Engineer: The target is a bacterial NifU C-terminal domain-containing protein of the NIF iron-sulfur cluster assembly system, and the binder is an antibody Fv.

Target: MTQAWDDLPPTREAVESWLDQIRPALVADGGNVELNVVDRDGTVRIALEGACTDCPTRLATLRPGIEEPLREALAGIPAVIAVDS

Starting design: VH: DVQLQESGPSLVKPSQTLSLTCSVTGDSIRRQKWSWIRKFPGNRLEYMGYVFNIEYLYYNPSLKSRISITRDTSKNQYYLDLNSVTTEDTATYYCANSQGVYWGQGTLVTVSA VL: DIVLTQSPATLSVTPGNSVSLSCRASQSVTFFLHWYQQKSHESPRLLIKFRANLESGIPSRFSGSGSGTDFTLSINSVETEDFGMYFCQQGASRPSTFGGGTKLEIK

Backbone model:
Amino acid sequence: MTQAWDDLPPTREAVESWLDQIRPALVADGGNVELNVVDRDGTVRIALEGACTDCPTRLATLRPGIEEPLREALAGIPAVIAVDS
Amino acid sequence: DVQLQESGPSLVKPSQTLSLTCSVTGDSIRRQKWSWIRKFPGNRLEYMGYVFNIEYLYYNPSLKSRISITRDTSKNQYYLDLNSVTTEDTATYYCANSQGVYWGQGTLVTVSA
Amino acid sequence: DIVLTQSPATLSVTPGNSVSLSCRASQSVTFFLHWYQQKSHESPRLLIKFRANLESGIPSRFSGSGSGTDFTLSINSVETEDFGMYFCQQGASRPSTFGGGTKLEIK
Repeated sequence: MTQAWDDLPPTREAVESWLDQIRPALVADGGNVELNVVDRDGTVRIALEGACTDCPTRLATLRPGIEEPLREALAGIPAVIAVDS
Repeated sequence: DVQLQESGPSLVKPSQTLSLTCSVTGDSIRRQKWSWIRKFPGNRLEYMGYVFNIEYLYYNPSLKSRISITRDTSKNQYYLDLNSVTTEDTATYYCANSQGVYWGQGTLVTVSA
Repeated sequence: DIVLTQSPATLSVTPGNSVSLSCRASQSVTFFLHWYQQKSHESPRLLIKFRANLESGIPSRFSGSGSGTDFTLSINSVETEDFGMYFCQQGASRPSTFGGGTKLEIK
């Protein structure tokens, strides 16, 4: 029908907007998140900061705590990867 | 502003397919994931699934063999098909964006002989 | 599936008093817990996302708290327009699931 841009990754702005929604909860739990980059293929790279007792999983086990909710909220994200800050 | 409206039959016979349409105005359906949620008598809500495109679909496993969610970007509509219905499928059906911000008004579908 | 158990099932209150509604999850949802209001003949209305993040346009008398498996929606000084059903929803694990609801009614 139209160009298949629906299959394109989300914009940096869309990912940042979602992360901003969870930041109050992360900060209250003693952590934070910073968006590094959204790759051309849609992979989201984030830097995790701080330690928290009730963050979405431990910071080292990002996948089920943030990846699934982020991928449920936005389309076109094949993976979410924690990077060093 | 974004508005959603469900349409379709209010009465469906057992063993038939329940087919509903959600019409979206105020934004393109290509930009979000779009969900179907139903509310049974007794106030139990069930998340049925969503559509974005053919590669990004989700169906609740409880419905997997019976459910299909599709879209038509030219009409800015998306659809629910639920096959082989029984009286247990009687519910109010809602369309919504997947983030839960925009909802249709809901449409009651009764399944009875 | 993660089961969300809301209590009480019905809560009767005189306008002006404060109330708390409970939602308990069968396993941790961390902070991916959302609250909706649904009045008679209306669609659900999102009140709170991510445990405590108040949606735009929602009065500040609504607040959320909790973590892990135990969550609370608080309404400070209930107003007549607040009567209706309240549902929690978890977004941590597929399928997303809803609690059974709490009916807030006038005493």

How does the antibody sit?

Analyst: All structures and binding effects here come from computation, not measurement. Numbering runs sequentially along each chain, without an antibody numbering scheme.

Light-chain Phe31, Phe32 and Phe50 cover a largely hydrophobic helical surface that includes target Trp18, Ile22, Leu26 and Pro69. Light-chain Arg51 and Arg94 form salt bridges with target Asp29 and Glu72, respectively. The heavy chain lies over target Glu72 to Gly76 and reaches the N-terminal loop around Trp5.

Engineer: What happens with light-chain Phe31 to Ser?

Analyst: The variant is much less likely to bind, by the model. The CDR-L1 phenylalanine rests against target Ile22, Ala25 and Leu26, and with serine no reliable placement emerges. A small polar side chain probably leaves that nonpolar patch uncovered. The starting design remains the incumbent.

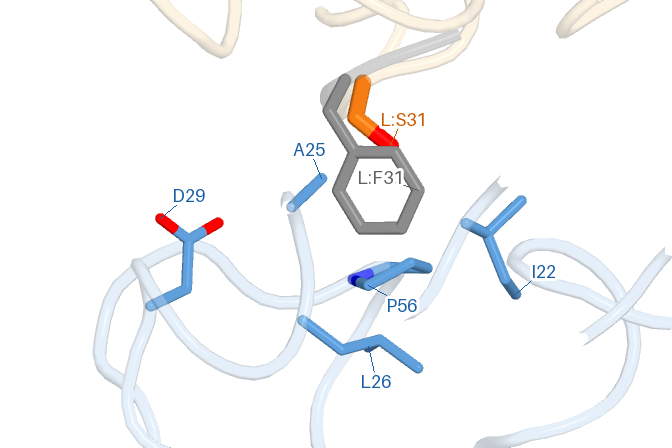
Light-chain Phe31 to Ser, overlaid on the earlier pose near target Ile22, Ala25 and Leu26, with the old side chain gray, the new one orange and target residues blue. These views use one predicted model apiece and draw its polar contacts as dashes; the text goes by what most predictions agree on, which may be fewer bonds.

Engineer: And heavy-chain Arg31 to Trp?

Analyst: The model rates binding less likely, so the mutation is dropped. This CDR-H1 arginine has no consistent contact with the target, and the tryptophan variant has no dependable pose, so the contacts leave the decline unexplained.

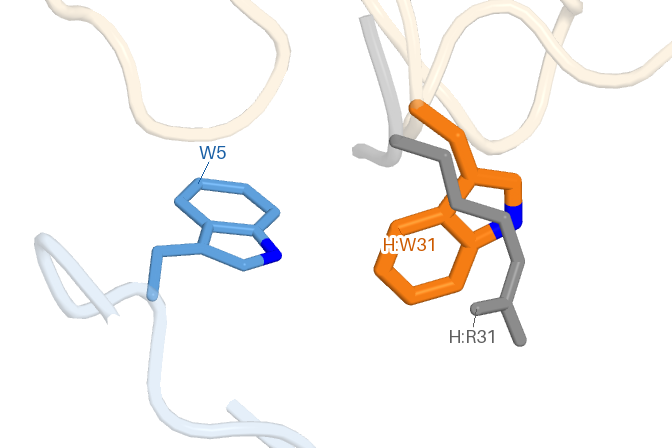
Heavy-chain Arg31 to Trp, beside target Trp5.

Engineer: What about heavy-chain Phe52 to Tyr together with heavy-chain Ser98 to Ile?

Analyst: Binding becomes more likely in the model, and this variant is the new incumbent. In CDR-H2, tyrosine keeps the phenylalanine's contact with target Ala75 and adds a hydrogen bond to the backbone of target Asp6. In CDR-H3, serine only grazes target Glu72, while isoleucine grazes Glu72 and Ala73. Heavy-chain Tyr50 also gains a hydrogen bond to target Glu72. Since the mutations arrive together, neither can take the credit.

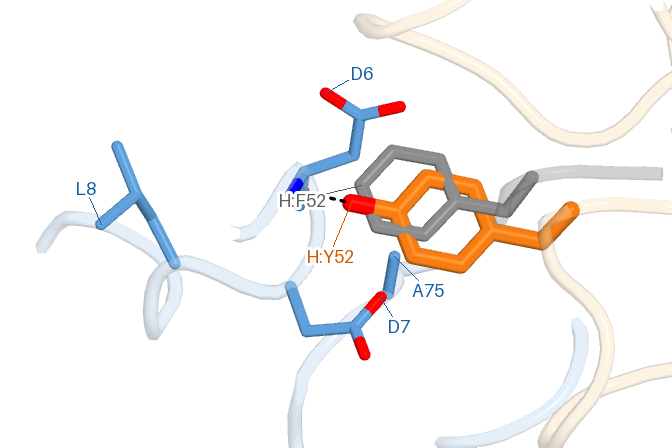
Heavy-chain Phe52 to Tyr, with target Asp6, Asp7, Leu8 and Ala75.

Engineer: How does light-chain Gly91 to Pro fare?

Analyst: It is about as likely to bind as the incumbent, by the model, and is not kept. The CDR-L3 glycine brushes target Pro69, whereas proline brushes target Glu72 and neighbouring light-chain Ala92 settles against Pro69. The loop seems to tolerate a more constrained backbone without profiting from it.

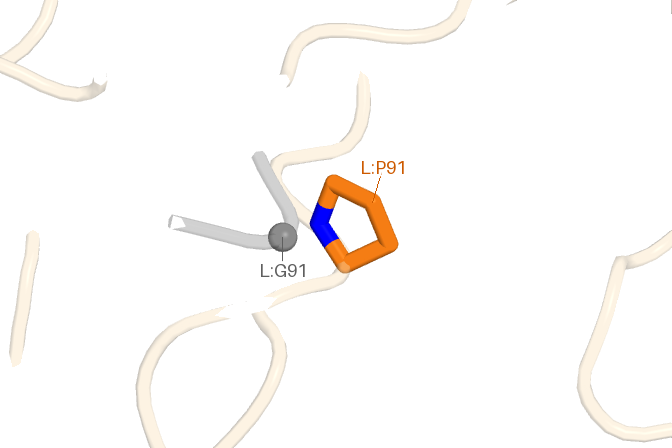
Light-chain Gly91 to Pro, with no target residue near enough to draw.

Engineer: What does heavy-chain Tyr50 to Phe do?

Analyst: It makes binding far less likely, by the model. The tyrosine lies against target Glu72 and hydrogen-bonds to it, while the phenylalanine variant cannot be placed with confidence. Only a hydroxyl separates these side chains, which suggests that the glutamate needs a polar partner here. Tyrosine stays.

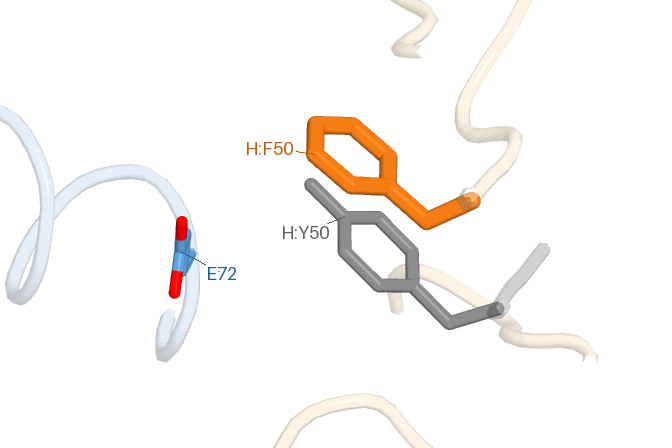
Heavy-chain Tyr50 to Phe, next to target Glu72.

Engineer: And light-chain Thr30 to Leu?

Analyst: The model finds this variant more likely to bind, and it becomes the incumbent. Threonine in CDR-L1 meets only target Pro56, while leucine extends to Thr57 and Gly65 as well. Light-chain Phe32 trades target Gly65 for Ile66, and light-chain Arg94 lies more closely against target Glu72. The longer nonpolar side chain plausibly fills out this edge of the interface.

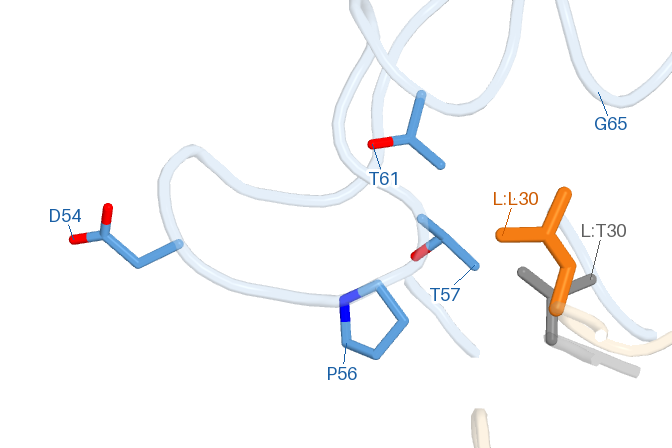
Light-chain Thr30 to Leu, among target Pro56, Thr57, Thr61 and Gly65.

Engineer: What does heavy-chain Arg31 to Trp do on this background?

Analyst: The modelled likelihood of binding is essentially unchanged, so arginine stays. Where arginine makes no lasting contact, tryptophan just skims target Trp5, and light-chain Arg94 gains a backbone hydrogen bond to target Glu68. The earlier penalty does not recur, but neither background shows a benefit from the large ring.

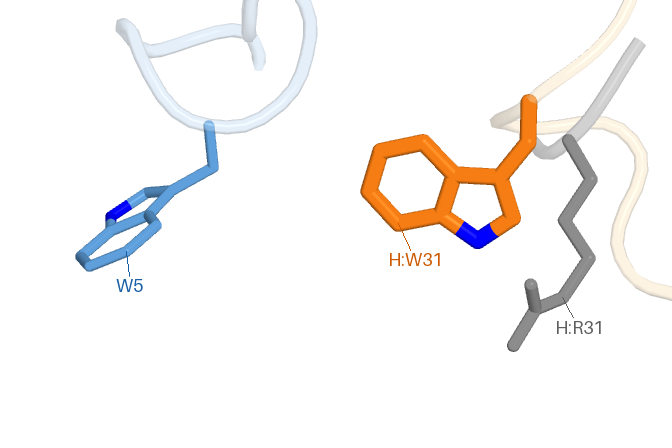
Heavy-chain Arg31 to Trp, near target Trp5.

Engineer: How about light-chain Ala92 to Leu?

Analyst: That variant is far less likely to bind, according to the model, and is set aside. The CDR-L3 alanine sits lightly against target Pro69, while leucine contacts target Pro64. Light-chain Leu30 loses target Gly65, and light-chain Phe32 slips from target Ile66 back to Gly65. The added bulk may disturb the neighbouring CDR-L1 packing.

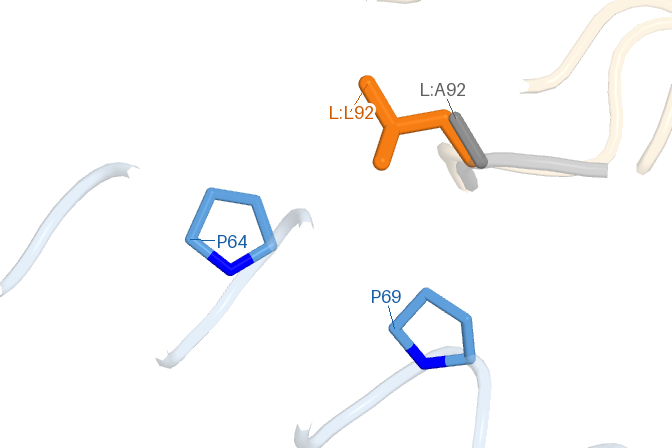
Light-chain Ala92 to Leu, with target Pro64 and Pro69.

Engineer: What happens with heavy-chain Tyr52 to Phe, restoring the original residue?

Analyst: By the model, binding is more likely, and this variant takes over as incumbent. By this stage the tyrosine contacts only target Ala75, its hydrogen bond to Asp6 gone. Phenylalanine keeps Ala75, adds target Gln3 and Trp5, and makes a backbone hydrogen bond to Trp5. A ring without the hydroxyl may fit better against the N-terminal loop here. Heavy-chain Ile98 and light-chain Leu30 carry forward.

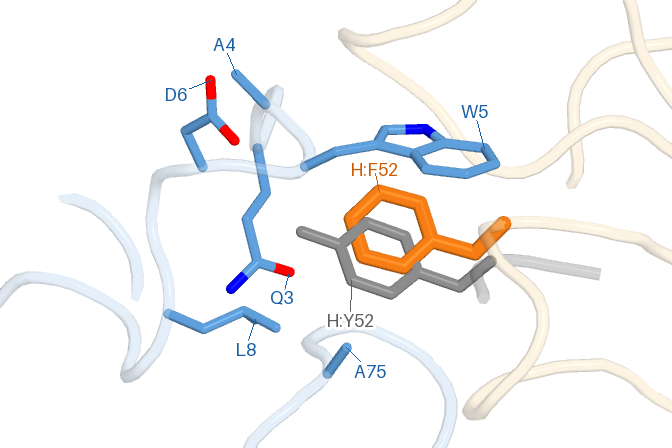
Heavy-chain Tyr52 to Phe, with target Gln3, Trp5, Asp6 and Ala75.

Engineer: And heavy-chain Tyr56 to Gln?

Analyst: The model makes it less likely to bind, so the incumbent stands. The CDR-H2 tyrosine covers target Ala75 and Gly76. Glutamine instead hydrogen-bonds to the backbone of target Gly76 and Ile77, the antibody shifts, and heavy-chain Asn53 gains a hydrogen bond to target Asp7. In this variant, the new polar contacts apparently fall short of replacing the ring.

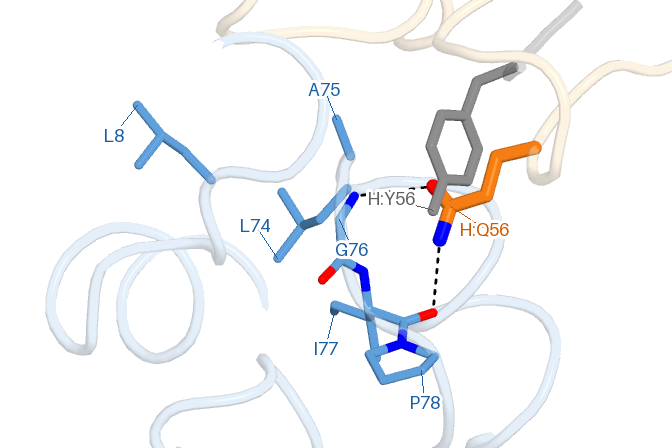
Heavy-chain Tyr56 to Gln, along target Ala75, Gly76 and Ile77.

Engineer: What comes of light-chain Asn53 to Leu?

Analyst: It is neither more nor less likely to bind, by the model, and is not adopted. The CDR-L2 asparagine hydrogen-bonds to the backbone of target Gln21, and leucine leans against the same residue. Nonpolar contact seems a roughly even exchange for that bond.

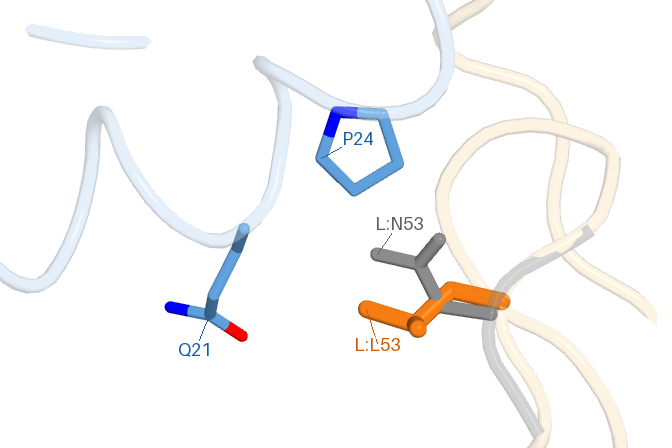
Light-chain Asn53 to Leu, by target Gln21 and Pro24.

Engineer: Suppose light-chain Phe32 to Val accompanies light-chain Asn53 to Leu?

Analyst: The pair is much less likely to bind in the model and is discarded. The CDR-L1 phenylalanine spans target Trp18, Gly65, Ile66 and Pro69, but valine retains only Pro69. Leucine again replaces the hydrogen bond to target Gln21 with packing. The pose moves, and heavy-chain Tyr56 loses target Ala75 and Gly76. Valine is the likelier cause, since the leucine alone is neutral.

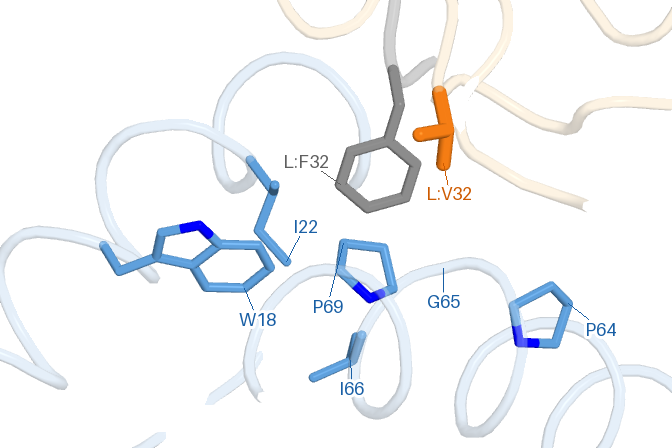
Light-chain Phe32 to Val, facing target Trp18, Gly65, Ile66 and Pro69.

Engineer: And light-chain Asn53 to Leu with light-chain Ala92 to Leu?

Analyst: Binding is less likely, by the model, and neither is kept. Light-chain Leu53 makes the same exchange at target Gln21. Light-chain Ala92 grazes target Glu68 and Pro69, whereas its replacement finds no stable contact, and light-chain Leu30 again loses target Gly65. That echo of the earlier variant points to light-chain Leu92.

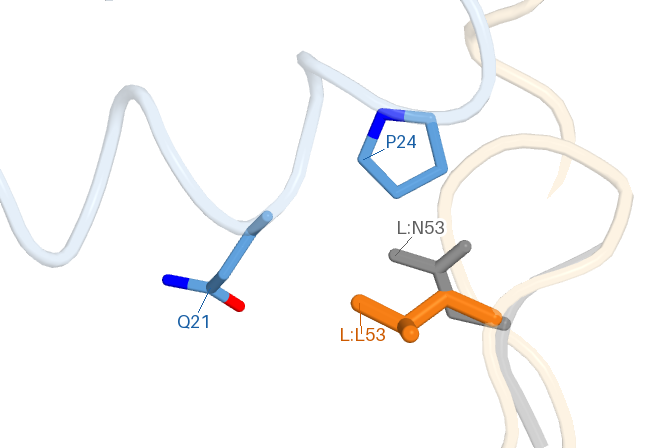
Light-chain Asn53 to Leu, with target Gln21 and Pro24.

Engineer: What about light-chain Ala92 to Leu alone on the current incumbent?

Analyst: The model again judges it less likely to bind, so alanine stays. Leucine gives up alanine's light contacts with target Glu68 and Pro69 and only brushes Pro64. Light-chain Leu30 loses target Gly65, and light-chain Phe32 loses target Trp18. Every variant with this leucine loses the Gly65 contact of light-chain Leu30, consistent with too little room for it.

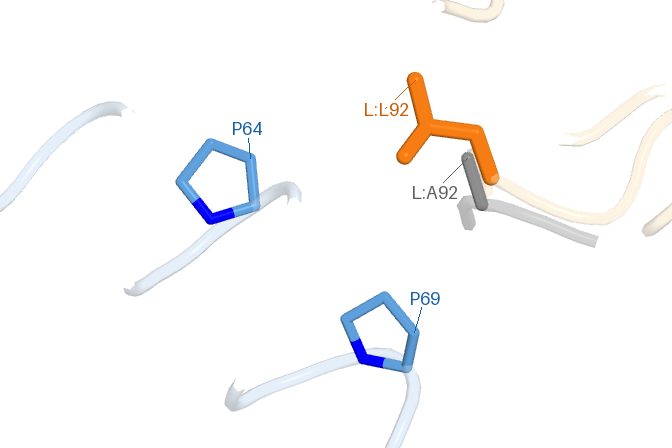
Light-chain Ala92 to Leu, near target Pro64 and Pro69.

Engineer: And light-chain Phe32 to Val by itself?

Analyst: Its modelled chance of binding falls sharply, and phenylalanine is retained. Valine still meets target Gly65 and Pro69 but misses Trp18 and Ile66. This mutation is therefore enough to cause a large drop. Being hydrophobic evidently does not suffice, and the site probably needs the ring's reach and breadth.

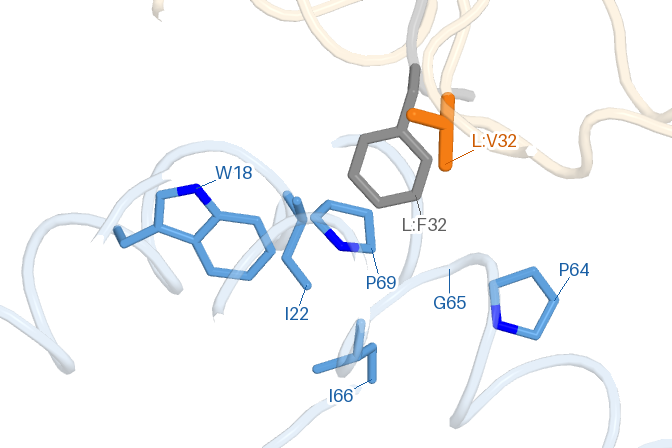
Light-chain Phe32 to Val, with target Trp18, Gly65, Ile66 and Pro69.

Engineer: How does heavy-chain Tyr56 to Gln fare with light-chain Asn53 to Leu?

Analyst: The model puts it level with the incumbent in likelihood of binding, so nothing changes. Glutamine again exchanges the ring's packing for hydrogen bonds to the backbone of target Gly76 and Ile77, and leucine rests against target Gln21 in place of asparagine's bond. Heavy-chain Gln99 gains a hydrogen bond to the backbone of target Ala73, while heavy-chain Arg30 loses its packing against target Trp5. The contacts do not clearly explain why glutamine's earlier penalty disappears.

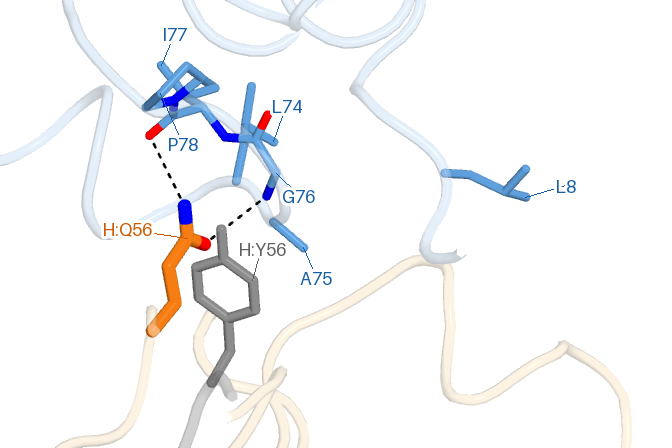
Heavy-chain Tyr56 to Gln, beside target Ala75, Gly76 and Ile77.

Engineer: Which design comes out best overall?

Analyst: The one carrying heavy-chain Ser98 to Ile and light-chain Thr30 to Leu, with heavy-chain Phe52 restored. By the model, it is far more likely to bind than the start, though its predicted interface is only moderately confident. The isoleucine is never tried alone and makes no firm contact in the final pose, so its contribution is uncertain.

Final design: VH: DVQLQESGPSLVKPSQTLSLTCSVTGDSIRRQKWSWIRKFPGNRLEYMGYVFNIEYLYYNPSLKSRISITRDTSKNQYYLDLNSVTTEDTATYYCANIQGVYWGQGTLVTVSA VL: DIVLTQSPATLSVTPGNSVSLSCRASQSVLFFLHWYQQKSHESPRLLIKFRANLESGIPSRFSGSGSGTDFTLSINSVETEDFGMYFCQQGASRPSTFGGGTKLEIK

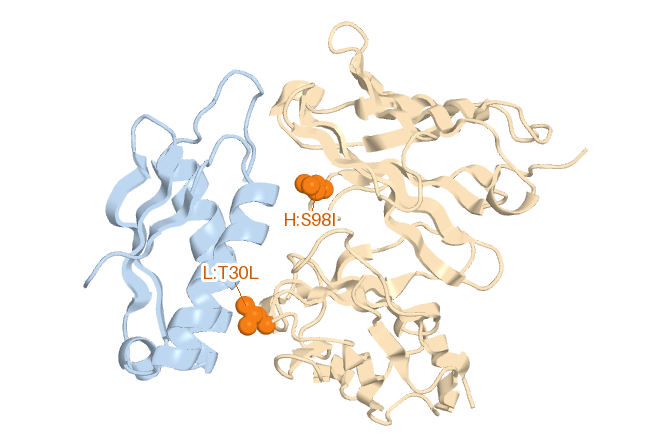
The final complex, with the target pale blue, the binder pale orange and side chains that differ from the start as orange spheres.

Engineer: So what does this target want from a binder?

Analyst: The predictions favor large aromatic side chains on its hydrophobic helices: light-chain Phe31 over target Ile22, Ala25 and Leu26, and light-chain Phe32 across target Trp18, Gly65, Ile66 and Pro69. They prefer leucine to threonine beside these, at light-chain position 30.

At target Glu72, they favor the hydrogen-bonding hydroxyl of heavy-chain Tyr50. On the final background, heavy-chain position 52 does better with phenylalanine than tyrosine, between target Trp5 and Ala75. The salt bridges from light-chain Arg51 and Arg94 to target Asp29 and Glu72 appear in both the starting and final designs, though no variant tests them.

Light-chain position 53 accepts asparagine or leucine, while glutamine at heavy-chain position 56 at best matches tyrosine. The predictions argue against shrinking light-chain Phe31 or Phe32, removing the hydroxyl of heavy-chain Tyr50, or enlarging light-chain Ala92 to leucine.